The site considered here on Maturase K from Rotaria sets greasy side chains among charged and polar ones, across β-strands, loops and a stretch of helix. A 63-residue minibinder has to bury nonpolar surface while compensating every polar group that it strips of water. All structures and changes in binding described here are computed, and none has been measured experimentally.

Target sequence: MVFYVVFLESGKENRLCKLIHLTHLLLIQSSVDSKSLQELLQSSPNLFDLNIHSTSLHSLLEQQSICHLFEERITHLYIFIIYSDVFEQVTTTISRLSSIFKRLKHLYINIPMSDKSFESVILSIFNQLTQWSSLISLEIYGLSEKFQDSIRQWLRNNSPFNDSDSFISEYPKRTFKLWL

Starting binder: DPDRPVLVGLAELHDPEDGSEIYGELYQRGTSLTLYAFNPRRNILRVYPINDGSIKRFLIRRR

Co-folded model of the target and the binder:
Amino acid sequence: MVFYVVFLESGKENRLCKLIHLTHLLLIQSSVDSKSLQELLQSSPNLFDLNIHSTSLHSLLEQQSICHLFEERITHLYIFIIYSDVFEQVTTTISRLSSIFKRLKHLYINIPMSDKSFESVILSIFNQLTQWSSLISLEIYGLSEKFQDSIRQWLRNNSPFNDSDSFISEYPKRTFKLWL
Amino acid sequence: DPDRPVLVGLAELHDPEDGSEIYGELYQRGTSLTLYAFNPRRNILRVYPINDGSIKRFLIRRR
Repeated sequence: MVFYVVFLESGKENRLCKLIHLTHLLLIQSSVDSKSLQELLQSSPNLFDLNIHSTSLHSLLEQQSICHLFEERITHLYIFIIYSDVFEQVTTTISRLSSIFKRLKHLYINIPMSDKSFESVILSIFNQLTQWSSLISLEIYGLSEKFQDSIRQWLRNNSPFNDSDSFISEYPKRTFKLWL
Repeated sequence: DPDRPVLVGLAELHDPEDGSEIYGELYQRGTSLTLYAFNPRRNILRVYPINDGSIKRFLIRRR
């Protein structure tokens, strides 16, 4: 079986709008060139669903122009945290989410399994929930069963969600999910 | 190898001609990003070099 390629055309479009039909982006590498990624985001006015590693997100959030784009566009955010990530960068990034992603409806966070050091990351998310009026659901993957039980008890004692009727949670396969 | 293209992302798009949902692959070569989007219904490959203003279409045909 032989295939051939026919060159049909080459065009030049406004660089800021050339990916007008891009809606979902999954970044599977944490080492993506930051300037090129900024240009991709600026060229994609209809992008609303972003999957990204915490280190790449940290680098992007240093750019005010990108923060403005996220504020206007992103409604679905998936953040992947890995063992090799710098904890201070992860914490800084997570603490800023509600101030930047003001239209966010769905947040998913994948945390390295069995690492108690990420408890403060979870607390930071929960402390933001009262100010995060757009957020509909929160999903956290990678939590051990014992940690999930501790989180439920912690929520009752230490978060703005002291009332047990203010949230719904479930635990399918190491996933903590909260509908708001 | 810094000059080898690396798959760094996946994307969903709507084909601008028929509106169908299609998947793209994002490759990085040094500081350059390029999105490749193939429409299997039309056999058209669209190439979006992010750092370059040109957009290319290719018809993929079987002999």

The starting binder has no reliably modelled position on the target. Each candidate is made from, and compared with, the working design, meaning the best one so far. Substitutions always refer to the binder.

The first candidate, p.Leu10Phe/p.Ile55Val/p.Arg61Lys, is a better predicted binder and becomes the working design. A defined complex appears. In the binder's first strand, Phe10 pairs its backbone with target Leu26 and lies against that residue and Ile28. In the fifth strand, Val55 and Lys61 form backbone hydrogen bonds with target Gly11 and Tyr4, and rest on Glu13 and Tyr4, respectively. This comparison cannot apportion the credit.

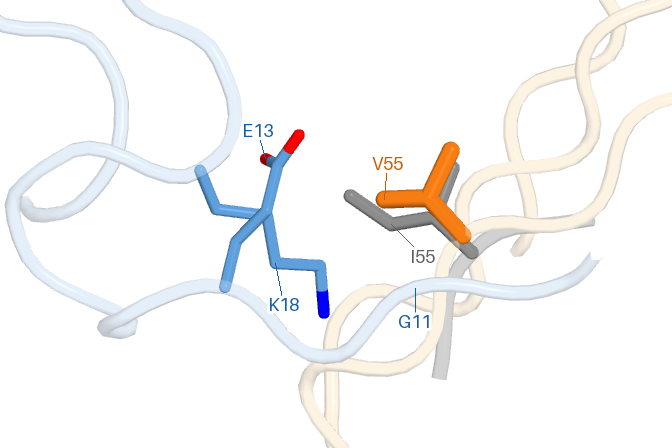
The p.Ile55Val site near target Gly11, Glu13 and Lys18, with the old side chain gray, the new one orange and target residues blue. In every panel, a dashed line is a polar contact in that particular model; some don't hold up in repeat predictions, and the text doesn't count them.

With p.Gln28Phe/p.Phe58Tyr/p.Arg62Asn/p.Arg63His, the candidate is a far poorer predicted binder, and its placement becomes uncertain. Binder Gln28, in the second strand, hydrogen-bonds to the backbone of target Asp33, which a phenyl ring cannot do. The other changes alter residues covering the target's N-terminal stretch from Met1 to Phe7, so several causes are possible.

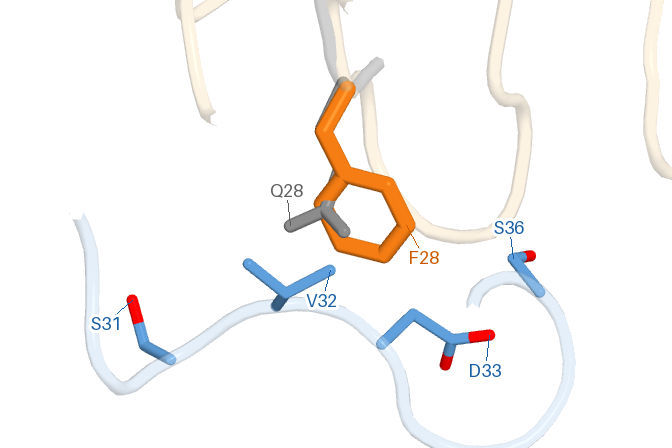
Substitution p.Gln28Phe, overlaid on the earlier pose beside target Val32 and Asp33.

The reversion p.Phe10Leu gives a much poorer predicted binder, with no dependable pose. Leucine could make the same backbone bond, so the working design probably relies on the broader aromatic surface of Phe10 against target Leu26 and Ile28.

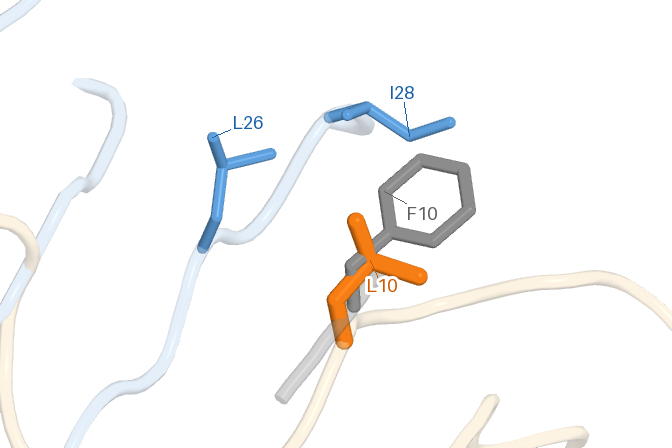
Substitution p.Phe10Leu on the earlier pose, with target Leu26 and Ile28.

A far poorer predicted binder results from p.Leu26Trp. The binder's second-strand Leu26 meets Leu40 in the target helix. The defined complex disappears with tryptophan, suggesting that an indole is too bulky here.

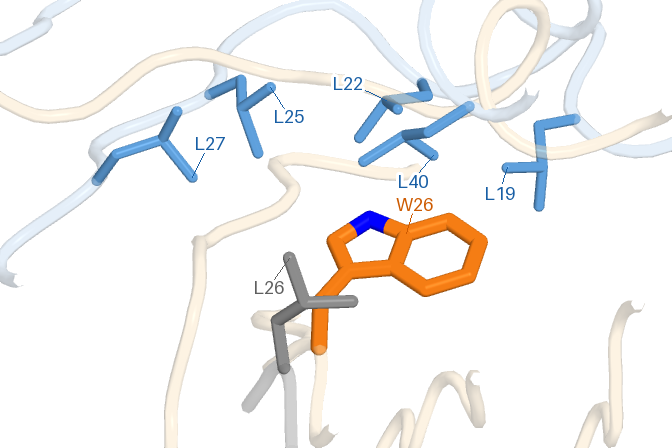
Substitution p.Leu26Trp on the earlier pose, among target Leu19, Leu22, Leu25, Leu27 and Leu40.

Candidate p.Glu12Asp/p.Pro16Ala/p.Asp52Glu/p.Lys56Asn is a much poorer predicted binder and cannot be placed reliably. Binder Glu12 pairs with target Thr23 and His24, and Lys56 lies along target Phe7. Shortening either could sacrifice packing. The loop residues Pro16 and Asp52 only graze the target but cannot be excluded.

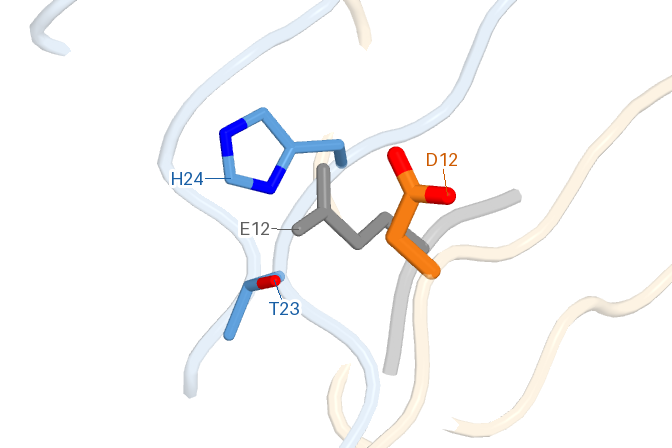
Substitution p.Glu12Asp on the earlier pose, beside target Thr23 and His24.

On its own, p.Pro16Leu makes a far poorer predicted binder with no settled position. Binder Pro16 merely brushes target His21, and so faint a contact does not explain the loss.

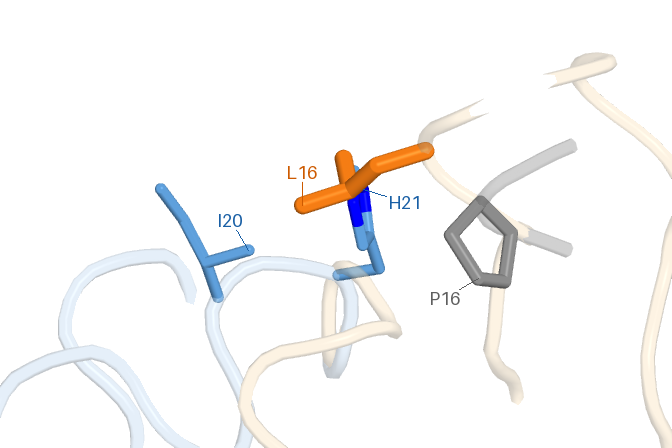
Substitution p.Pro16Leu on the earlier pose, near target Ile20 and His21.

The combination p.Leu7Met/p.Phe10Glu/p.Leu13Val/p.Leu35Met is a much poorer predicted binder, again without a credible complex. Binder Leu7 and Phe10 cover target Ile28, Leu13 covers Leu22, and Leu35 skims Leu19. A carboxylate in place of Phe10 is a plausible cause, given the earlier reversion, but it is not isolated.

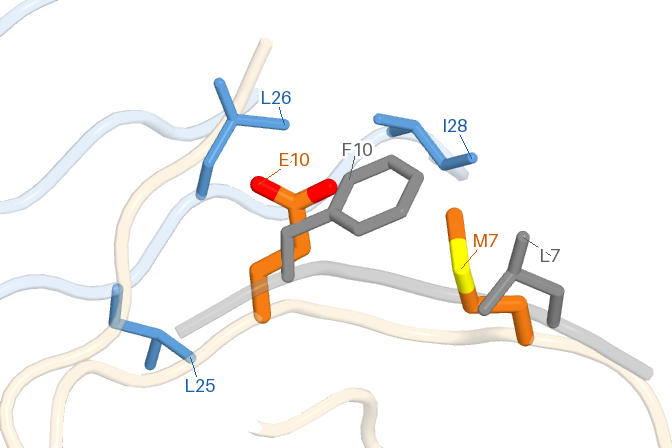
Substitutions p.Phe10Glu and p.Leu7Met on the earlier pose, with target Leu25, Leu26 and Ile28.

For p.Leu33Ile/p.Leu35Val/p.Ile50Met/p.Asn51Glu, the result is a far poorer predicted binder of uncertain placement. Binder Leu33 and Ile50 press on the target helix around Leu40, and Asn51 hydrogen-bonds to target Glu39. Glutamate at 51 could repel that acid, while the reshaped aliphatic side chains may fit less well.

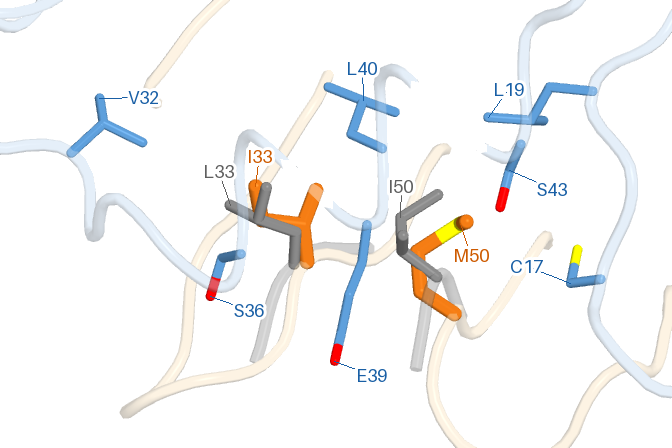
Substitutions p.Ile50Met and p.Leu33Ile, with target residues including Ser36, Glu39 and Leu40.

Introducing p.Leu33His/p.Lys61Ile/p.Arg62Phe yields a much poorer predicted binder that lacks a reliable pose. Histidine brings polarity to the binder's contact with target Ser36 and Leu40. The other substitutions remove long, charged side chains from against target Tyr4, Met1 and Phe3. Their separate effects are unknown.

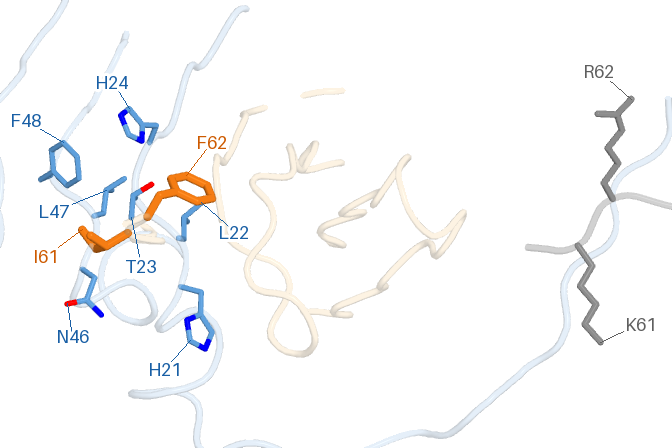
Substitutions p.Lys61Ile and p.Arg62Phe on the earlier pose, with target His21 to His24 and Asn46 to Phe48.

Candidate p.Phe58Val/p.Ile60Leu/p.Arg62Asp is a far poorer predicted binder, and no trustworthy complex forms. The original residues line one face of the binder's fifth strand, against target Phe3, Val5 and Phe7. Smaller side chains at 58 and 62 may leave this nonpolar surface poorly covered.

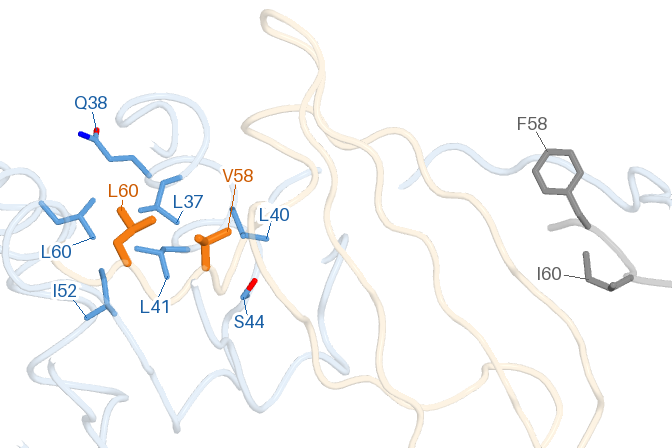
Substitutions p.Phe58Val and p.Ile60Leu on the earlier pose, with target residues including Leu37, Leu40 and Leu41.

A much poorer predicted binder, with no firm placement, comes from p.Pro16Asp/p.Asn51Glu/p.Arg57Val. Binder Arg57 pairs with the backbone of target Leu8 and Glu9 and forms a salt bridge to Glu9, which valine cannot retain. The two added loop acids may also contribute.

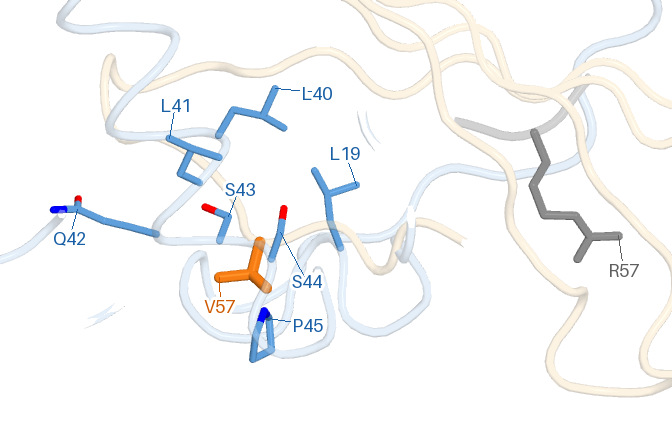
Substitution p.Arg57Val on the earlier pose, with target Leu19 and Leu40 to Pro45.

The single substitution p.Leu7Glu produces a far poorer predicted binder and leaves the pose unresolved. In the binder's first strand, Leu7 rests on target Ile28, and a charged group is probably costly to hold against that hydrocarbon.

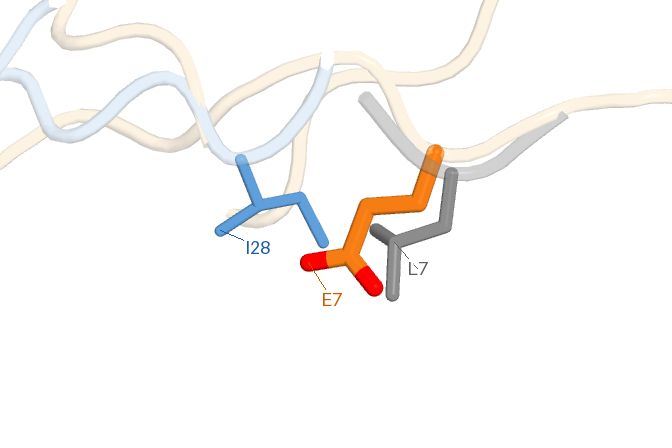
Substitution p.Leu7Glu on the earlier pose, next to target Ile28.

With p.Leu59Glu, the candidate is a better predicted binder and becomes the working design. Like leucine, this fifth-strand glutamate pairs with the backbone of target Val6 and lies against Leu8, perhaps using its methylenes while the charge stays solvated. Elsewhere, binder Leu35 settles onto target Leu19, and Arg57 loses its salt bridge. These contacts do not clearly account for the gain.

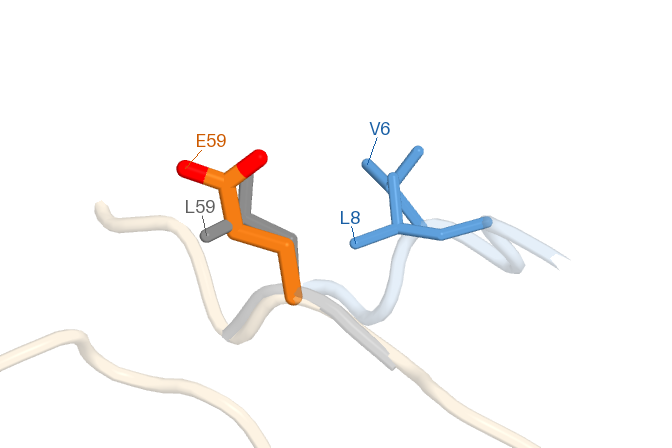
Substitution p.Leu59Glu beside target Val6 and Leu8.

The set p.Pro16Arg/p.Ser20Glu/p.Arg46Thr/p.Arg63Leu also gives a better predicted binder and is carried forward. Binder Leu63 keeps arginine's backbone pairing with target Val2 and its packing on Val2 and Tyr4, nonpolar partners that suit leucine. Arg16 grazes target Ile20 and His21, so proline is not indispensable, while positions 20 and 46 make no lasting contact. Binder Leu13 and His14 gain contacts around target His21 and Thr23, as Gly53, Val55 and Arg57 give some up. No single substitution can be credited.

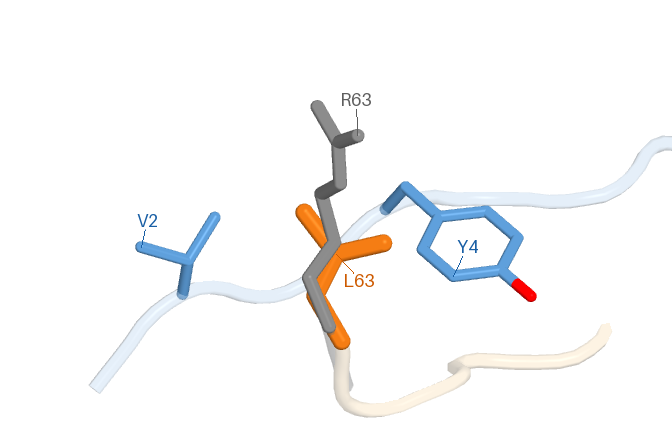
Substitution p.Arg63Leu against target Val2 and Tyr4.

Candidate p.Gly24Ala/p.Gly30Arg/p.Pro49Asp is a better predicted binder and becomes the working design. None of the new residues steadily touches the target, and Pro49's faint contact with target Cys17 disappears. Binder Asp15 now meets target His21, while Ser54 and Lys56 lose contact with Gly11 and Ser10. The benefit may be indirect, since alanine at 24 and aspartate at 49 replace residues that often suit strands poorly.

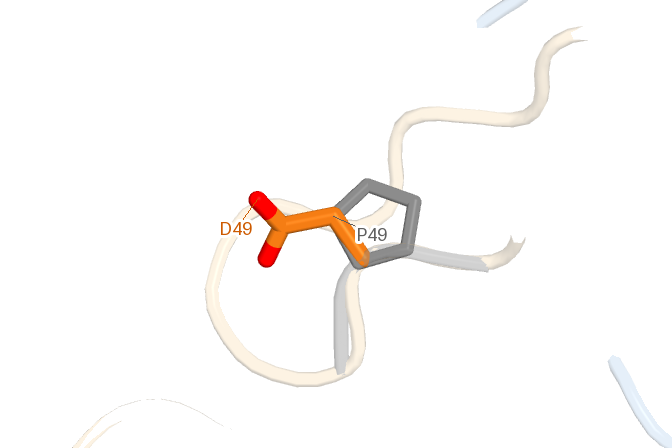
Substitution p.Pro49Asp, with no target residue close enough to be drawn.

Adding p.Gly9Gln/p.Ser54Arg/p.Glu59Tyr makes a far poorer predicted binder with no dependable pose. Binder Gly9 skims target Leu26 to Ile28, and Ser54 skims Gly11 and Lys12. Larger residues might crowd either strand pairing, and the Glu59 side chain against target Leu8 is replaced as well.

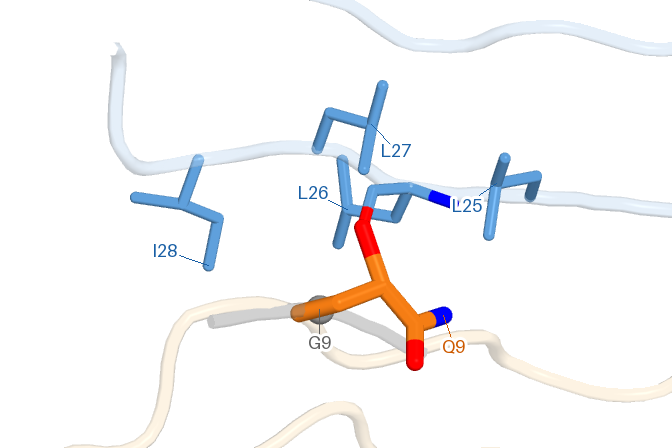
Substitution p.Gly9Gln near target Leu25 to Ile28.

The p.Phe58Lys candidate is about as good a predicted binder as the working design and is not adopted. Its pose shifts, however. Whereas Phe58 covers target Val5, Val6 and Phe7, Lys58 hydrogen-bonds to Asn14 and the backbone of Glu13, and binder Val55 changes partner from Gly11 to Cys17. The strand appears to slide, giving lysine more polar surroundings.

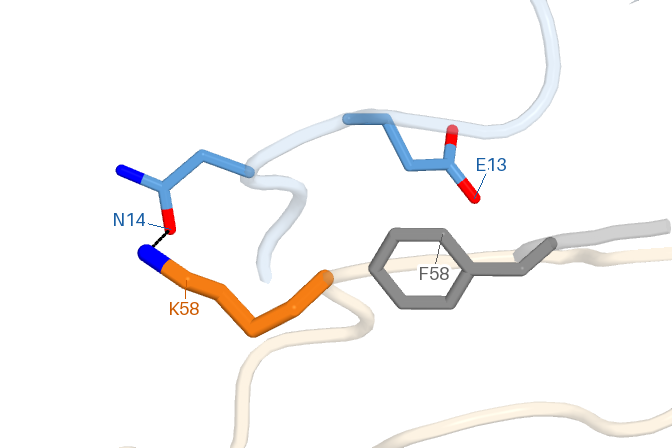
Substitution p.Phe58Lys near target Glu13 and Asn14, with the old binder laid onto the new pose.

With p.Glu12Ser/p.Leu33Lys/p.Leu35Ile/p.Arg62Met, the candidate is a much poorer predicted binder whose position is undetermined. Serine offers less surface to target His24, and lysine puts a charge where binder Leu33 meets target Val32 and Ser36. Contacts with target Leu19 and Phe3 may also suffer, and the causes cannot be separated.

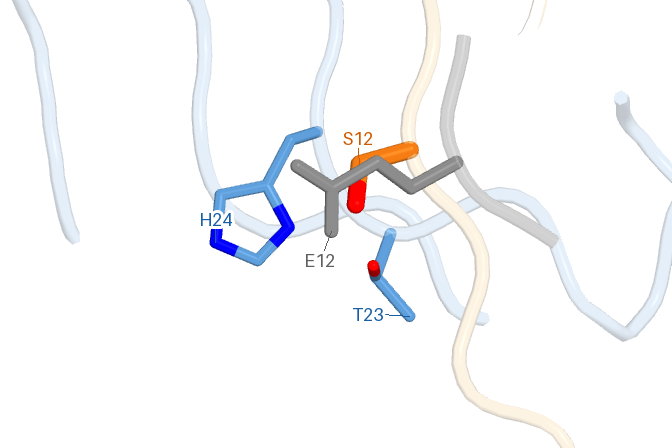
Substitution p.Glu12Ser beside target Thr23 and His24.

The best design overall is the one reached with p.Gly24Ala/p.Gly30Arg/p.Pro49Asp, which retains all the previously adopted substitutions. It is a far better predicted binder than the start, with a confidently modelled interface that again includes the Arg57 salt bridge.

Final binder: DPDRPVLVGFAELHDREDGEEIYAELYQRRTSLTLYAFNPRRNILTVYDINDGSVKRFEIKRL

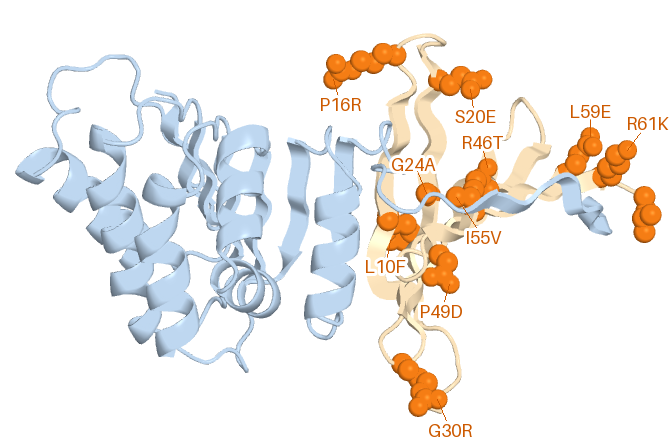
The final complex, with the target pale blue, the binder pale orange and side chains that differ from the start as orange spheres.

The predictions favor a binder that pairs backbones with two stretches of this target: binder residues 8 to 14 along target Ile28 to His21, and 55 to 63 along target Gly11 to Val2. Single substitutions support an aromatic residue at binder position 10, a nonpolar one at 7, both against target Ile28, and leucine rather than tryptophan at 26, facing target Leu40. Glutamate is preferred to leucine at 59. Phe58 suits the nonpolar target strand in this pose, although lysine does comparably in a shifted one.

Less firmly, because the evidence comes from combined changes, the predictions favor aliphatic residues at binder positions 13, 33, 35, 50, 60 and 63, long side chains at 12, 56, 61 and 62, hydrogen-bonding amides at 28 and 51, and arginine at 57 opposite target Glu9. They argue against charge at 7, leucine at 10 or 16 and, tentatively, bulk at 9 or 54, where the strands approach closely.